Editing a minibinder against a Mos1 transposase HTH domain-containing protein

The target is a Mos1 transposase HTH domain-containing protein from Neoptera.

Target sequence: MAAFEPNKVFLRGVLLHYFNMNKSAAESHRILKKVYGEHALAEQTCRKWFARFKSGDFDLGDKERPGPPKKFKDKELEELLEENSSQTLEELSSSLGVDLSTVGKHLKALGMIRKEGNWIPYELKAPRTKRSFASSKI

Starting binder sequence: SEALEYYRALYRHVVRILDGFRERLRRAKGDERLQRILLKIIDVFEEERRALERLIEEEEAAQ

A model of the two together, with the target as the first chain:
Amino acid sequence: MAAFEPNKVFLRGVLLHYFNMNKSAAESHRILKKVYGEHALAEQTCRKWFARFKSGDFDLGDKERPGPPKKFKDKELEELLEENSSQTLEELSSSLGVDLSTVGKHLKALGMIRKEGNWIPYELKAPRTKRSFASSKI
Amino acid sequence: SEALEYYRALYRHVVRILDGFRERLRRAKGDERLQRILLKIIDVFEEERRALERLIEEEEAAQ
């Protein structure tokens, strides 16, 4: 039964699921160990993730110390969009040599949204009402 | 076989968790940060679901 080797982020997602079900870190660890055996997250790792979830941090990735993003000028991004406004985040990421989250952050900073396959400036006329969900829980 | 039954149980478990995260995504309207987090989680679970699907197919073919 060792042919399936779970991804660490997947196991953290399972922990988040148990957190949302109001299980304890200790109970969640026992379930993981029963299902995944030696591949399960250690109990102290489960408690670490539960503490992060309790604080409202639901990002399951490894925390890297924030370094400066790879530098590119907003003009380079604007020129790519002028040339072809239908580019995906993946294509833009490749062209600029930065990761998807960096490109997404810069597009948001420029006020761009994706509509019908194109990046266009955000328009204020949309009759969207903000709905506040309890963001302390996923 | 034992392996096949195990993979099928795990597959069902993964699908149930995916349904939960997809429902939370629908409820996250207006919260773009939470939406990005949930989409990443869903992507990871979909990859694991597909990996399990392949293992199940291989075990069925070996039967």

All structures and outcomes here are computed predictions, not experimental measurements.

The first mutant changes E to Y at position 2, in the binder's first helix, where the glutamate makes no lasting contact with the target. Can this edit be regarded as beneficial for predicted binding? No, it is inconsequential. The tyrosine finds no partner either, so the starting design remains the baseline.

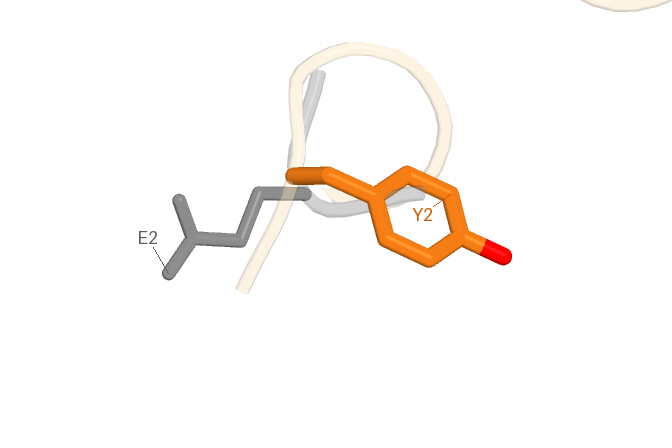
E to Y at binder position 2, with no target residue near enough to draw; close-ups show old side chains in gray, new ones in orange and target residues in blue. In every panel, a dashed line is a polar contact in that particular model; a bond that most other predictions lack is treated as absent in the text.

Binder F21, in the first helix, rests against G13, L16 and H17 of a target helix. With F to I at position 21, does predicted binding match, exceed or fall short of the baseline? It falls short, and the complex can no longer be modelled with confidence. Glycine leaves an open patch on a helix surface, which a flat ring probably covers better than a shorter, branched side chain.

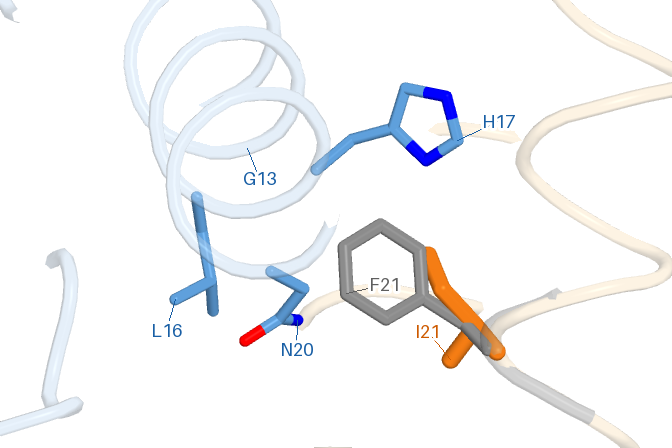
F to I at binder position 21, with target G13, L16, H17 and N20.

Binder A28 lies in the loop between the helices and has no regular target partner. Is A to T at position 28 predicted to be beneficial, detrimental or neutral? Detrimental. The binder's placement becomes uncertain. The contacts do not explain this, though a branched side chain might disturb the turn.

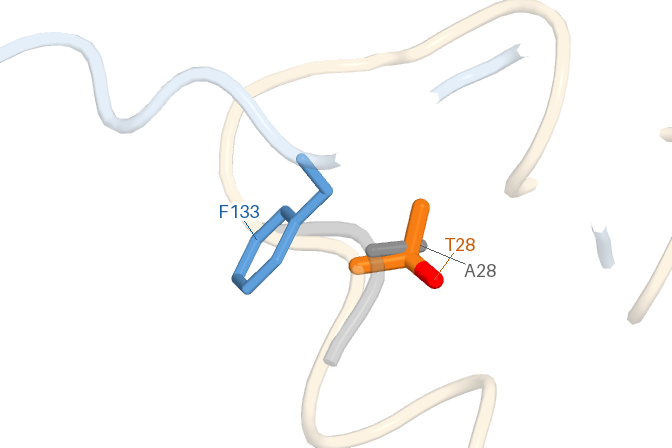
A to T at binder position 28, with target F133.

Two edits come together in the second helix: L to I at position 38, which has no stable target contact, and E to L at position 48, which lies against target F4 and F10. Is the pair expected to help binding? No, it is strongly detrimental, and no reliable arrangement emerges. Losing the glutamate's polar tip may matter, as may isoleucine's weaker preference for helices, but the effects cannot be separated.

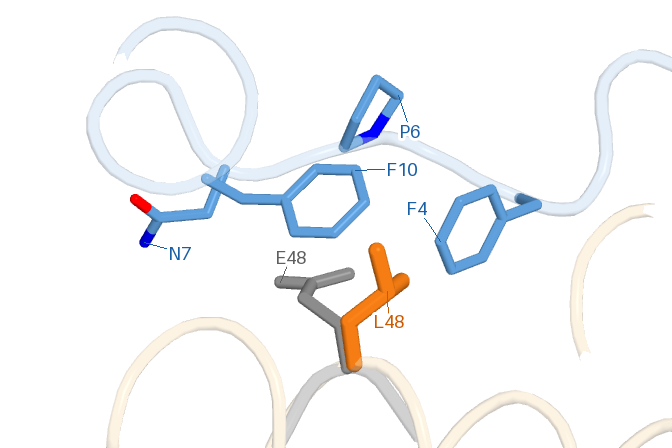
E to L at binder position 48, with target F4, P6, N7 and F10.

Binder L10, in the first helix, touches target F4 and Y36. Does K in place of L at position 10 keep, raise or lower predicted binding? It lowers it, leaving the docking in doubt. A likely reason is the cost of partly burying a charge between aromatic residues.

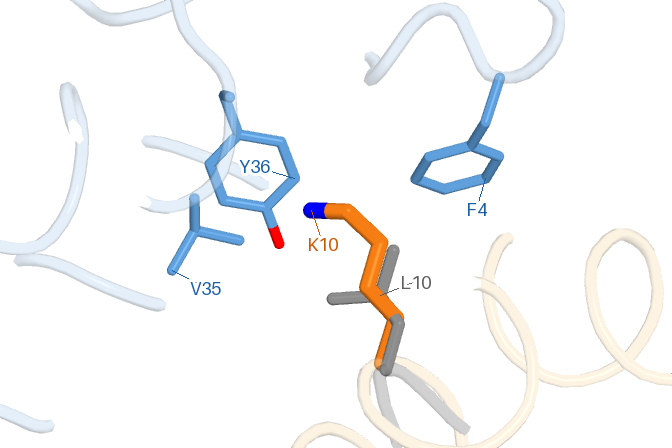
L to K at binder position 10, with target F4, V35 and Y36.

Binder E48, the neighbour of target F4 and F10, now changes alone. Which label fits the prediction for E to D at position 48: beneficial, detrimental or neutral? Detrimental, with no dependable binding geometry. Aspartate keeps the charge but is a carbon shorter, suggesting that reach to the target's rings matters.

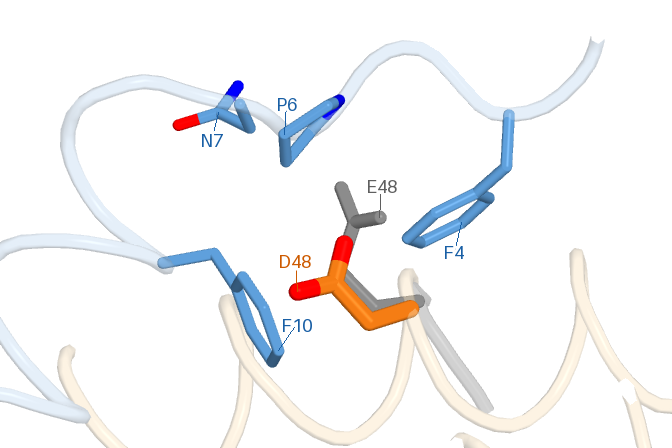
E to D at binder position 48, with target F4, P6, N7 and F10.

Binder A9, in the first helix, has no consistent contact with the target. Can A to Y at position 9 be considered helpful for modelled binding? Yes, and by a large margin. The tyrosine reaches target V35, apparently covering nonpolar surface that alanine is too small to meet. This mutant becomes the baseline.

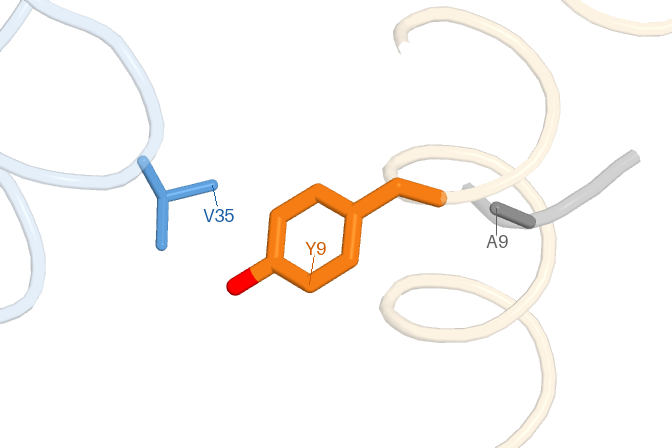
A to Y at binder position 9, with target V35.

The next mutant pairs I to V at position 17 with L to M at position 55. Binder I17, in the first helix, meets target V14 and H17, while L55, in the second, meets target A2 and F4. Does the pair equal, surpass or trail the baseline in predicted binding? It trails it. Valine keeps only H17 and methionine only F4. Binder L10 picks up target V35 and binder H13 picks up target V14, but these gains seem not to make up for the thinner packing. Either edit could be responsible.

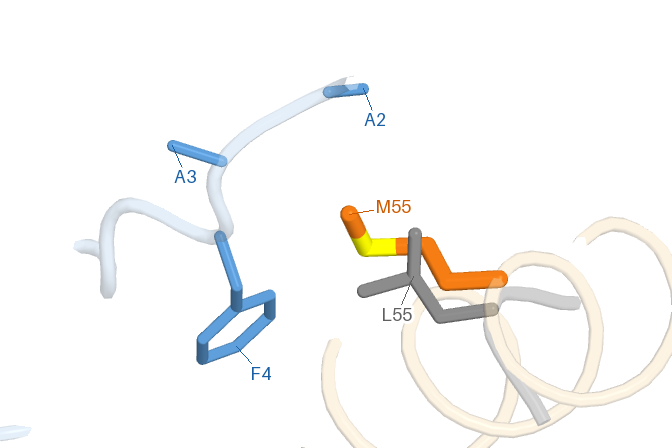
L to M at binder position 55, with target A2, A3 and F4.

Binder Y9 leans on target V35. Does Y to F at position 9 come out as beneficial, detrimental or neutral in the prediction? Neutral. Phenylalanine makes the same contact, so the ring appears to matter more than the hydroxyl. The baseline keeps its tyrosine.

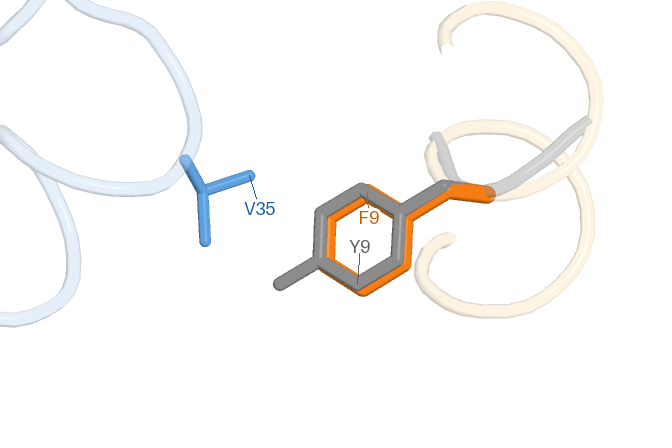
Y to F at binder position 9, with target V35.

Binder A51, in the second helix, does not regularly reach the target. Is A to K at position 51 expected to improve engagement? Yes, it is beneficial. The lysine lies against target F4, and binder E48 gains a contact with target N7. Lysine's long carbon chain can plausibly cover the ring while its charge stays in water. The edit joins Y9 in the baseline.

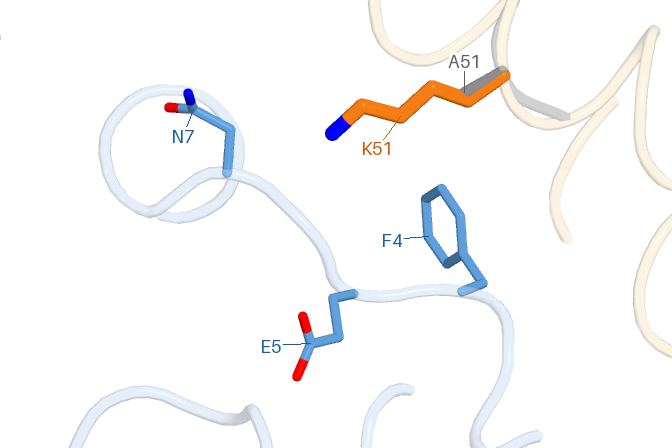
A to K at binder position 51, with target F4, E5 and N7.

Binder I17 sits against target V14 and H17. With I to H at position 17, is predicted binding retained, increased or reduced? It is reduced. The histidine keeps those neighbours, adds target Y18 and hydrogen bonds to target H17, but the binder shifts on the target. Added contacts need not mean a better fit, and isoleucine's nonpolar shape probably suits this spot better.

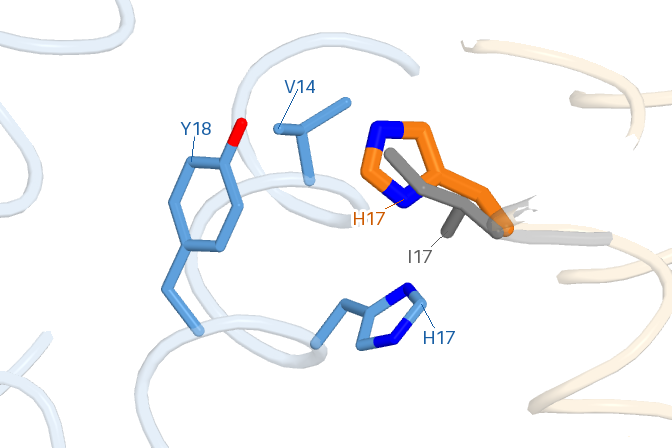
I to H at binder position 17, with target V14, H17 and Y18.

Another mutant combines R to G at position 24 with K to P at position 51. In the baseline, binder R24 in the first helix touches target N20 and hydrogen bonds to the backbone of target I138, while binder K51 covers target F4. Is the predicted effect beneficial, detrimental or neutral? Heavily detrimental. Neither new residue holds a contact, and the binder moves. Glycine and proline both tend to destabilize helices, so the fold may suffer too, though neither edit can be singled out.

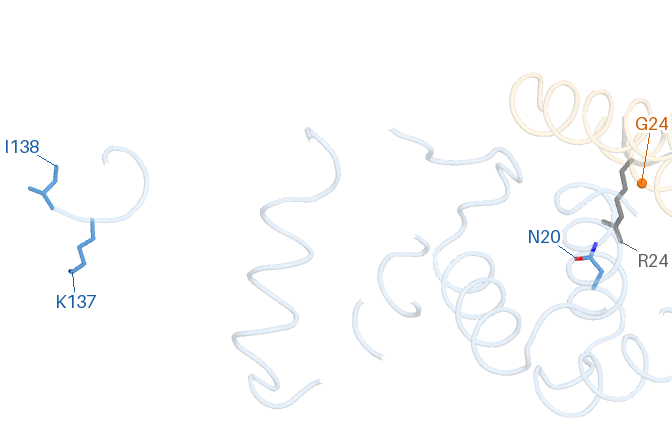
R to G at binder position 24, with target N20, K137 and I138.

Binder L10 still adjoins target F4 and Y36. Can L to W at position 10 be regarded as beneficial for predicted binding? No, it is highly detrimental. Tryptophan touches both and adds target V35, but binder E48 loses target N7. The bulky ring may crowd this site and unsettle contacts on the other helix.

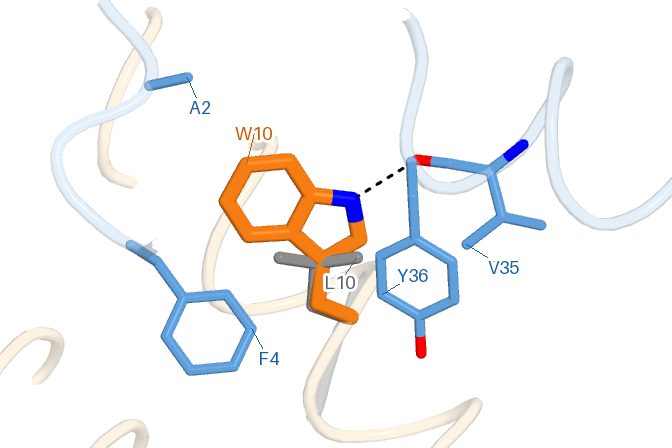
L to W at binder position 10, with target A2, F4, V35 and Y36.

Two edits now share the first helix: Y to F at position 7, which touches target F4, and L to Q at position 10, which touches target F4 and Y36. Does this mutant match, exceed or fall short of the baseline's predicted binding? It exceeds it. The binder repositions, and its F7 spreads over target A2, A3 and F4. Binder Q10 keeps the leucine's neighbours, adds target V35 and hydrogen bonds to that residue's backbone. Binder Y6 also settles against target V35, and binder H13 against target Y18. Glutamine, uncharged and slimmer than tryptophan, may supply a hydrogen bond without crowding, but the credit belongs to the pair. Both edits enter the baseline.

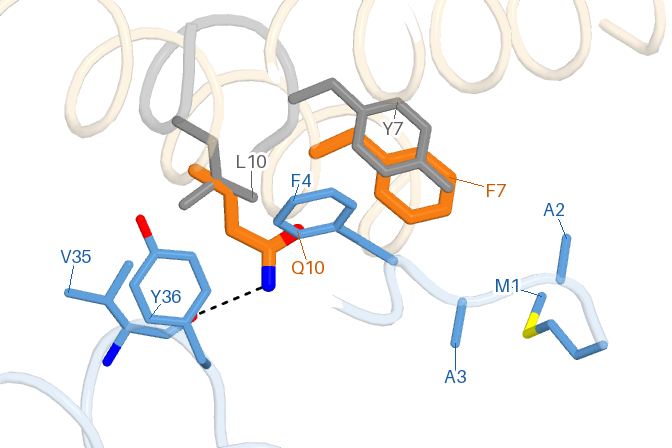
Y to F at binder position 7 and L to Q at position 10, with target M1, A2, A3, F4, V35 and Y36.

The next mutant carries I to N at position 17 and E to W at position 48. Binder I17 contacts target V14 and H17. Binder E48 contacts target F4, N7 and F10, with a hydrogen bond to the N7 backbone. Should the prediction be labelled beneficial, detrimental or neutral? Severely detrimental, with no trustworthy placement of the binder. Asparagine gives up nonpolar surface, and tryptophan puts a large ring where the slender glutamate fits. Either or both could explain the loss.

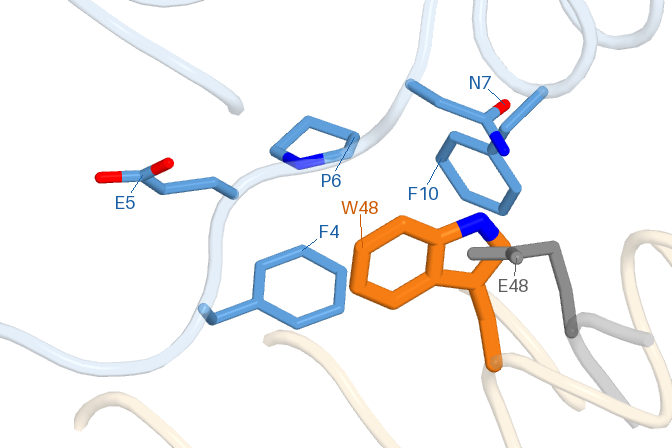
E to W at binder position 48, with target F4, E5, P6, N7 and F10.

Binder L52, in the second helix, presses against target F4. Is L to S at position 52 expected to benefit binding? No, it is very detrimental. Serine makes no lasting contact, and the first helix loses ground too: binder F7 parts from target A3, Q10 from target F4, and H13 from target Y18. The leucine probably helps seat F4, and with it the wider interface.

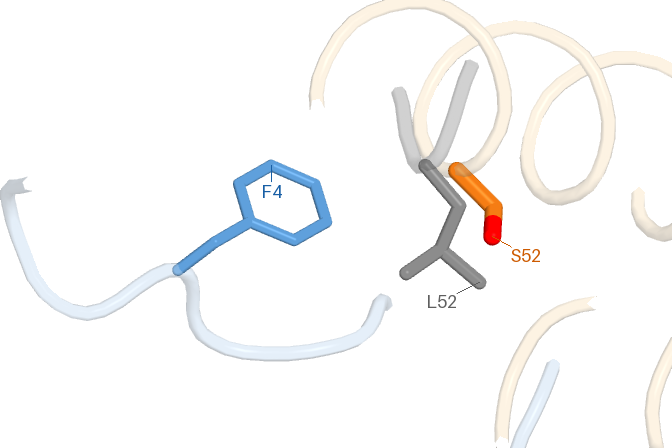
L to S at binder position 52, with target F4.

The best design overall carries Y to F at position 7, A to Y at position 9, L to Q at position 10 and A to K at position 51. Its interface is modelled with confidence, and its predicted binding is far better than that of the starting design.

Final binder sequence: SEALEYFRYQYRHVVRILDGFRERLRRAKGDERLQRILLKIIDVFEEERRKLERLIEEEEAAQ

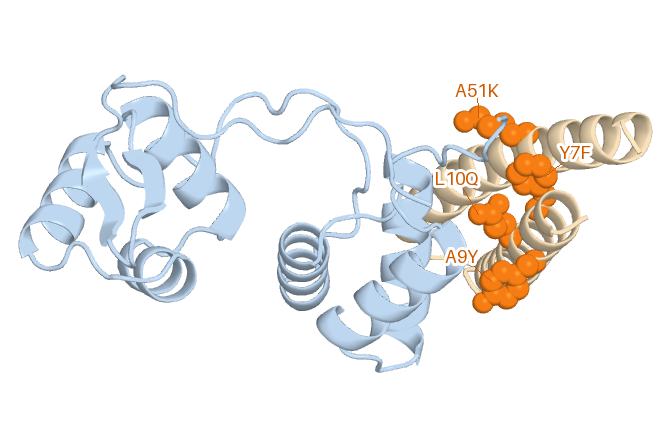
The final complex, with the target in pale blue, the binder in pale orange and the side chains that differ from the start as orange spheres.

For this target, the predictions favor surrounding its loop residue F4 with nonpolar surface, supplied by binder F7, L52 and L55 and the carbon chains of Q10, E48 and K51. At target V35 and Y36, they favor an aromatic ring at binder position 9, either Y or F, and hydrogen bonds from binder Y6, Q10 and H13, with Q10 tested only alongside F7. Along the target helix spanning G13 to H17, they favor isoleucine at binder position 17 and phenylalanine at 21, with binder R24 reaching target N20 beyond. Binder V14, V44 and F45 cover target F10, while binder I37 and I41 meet target F58 and L60, though none of these binder positions is tested.

The predictions argue against lysine or tryptophan at binder position 10, histidine at 17, threonine at 28, and shorter side chains at 21, 48 or 52. Paired edits also suggest caution about valine or asparagine at 17, nonpolar replacements for E48, and glycine or proline within the helices.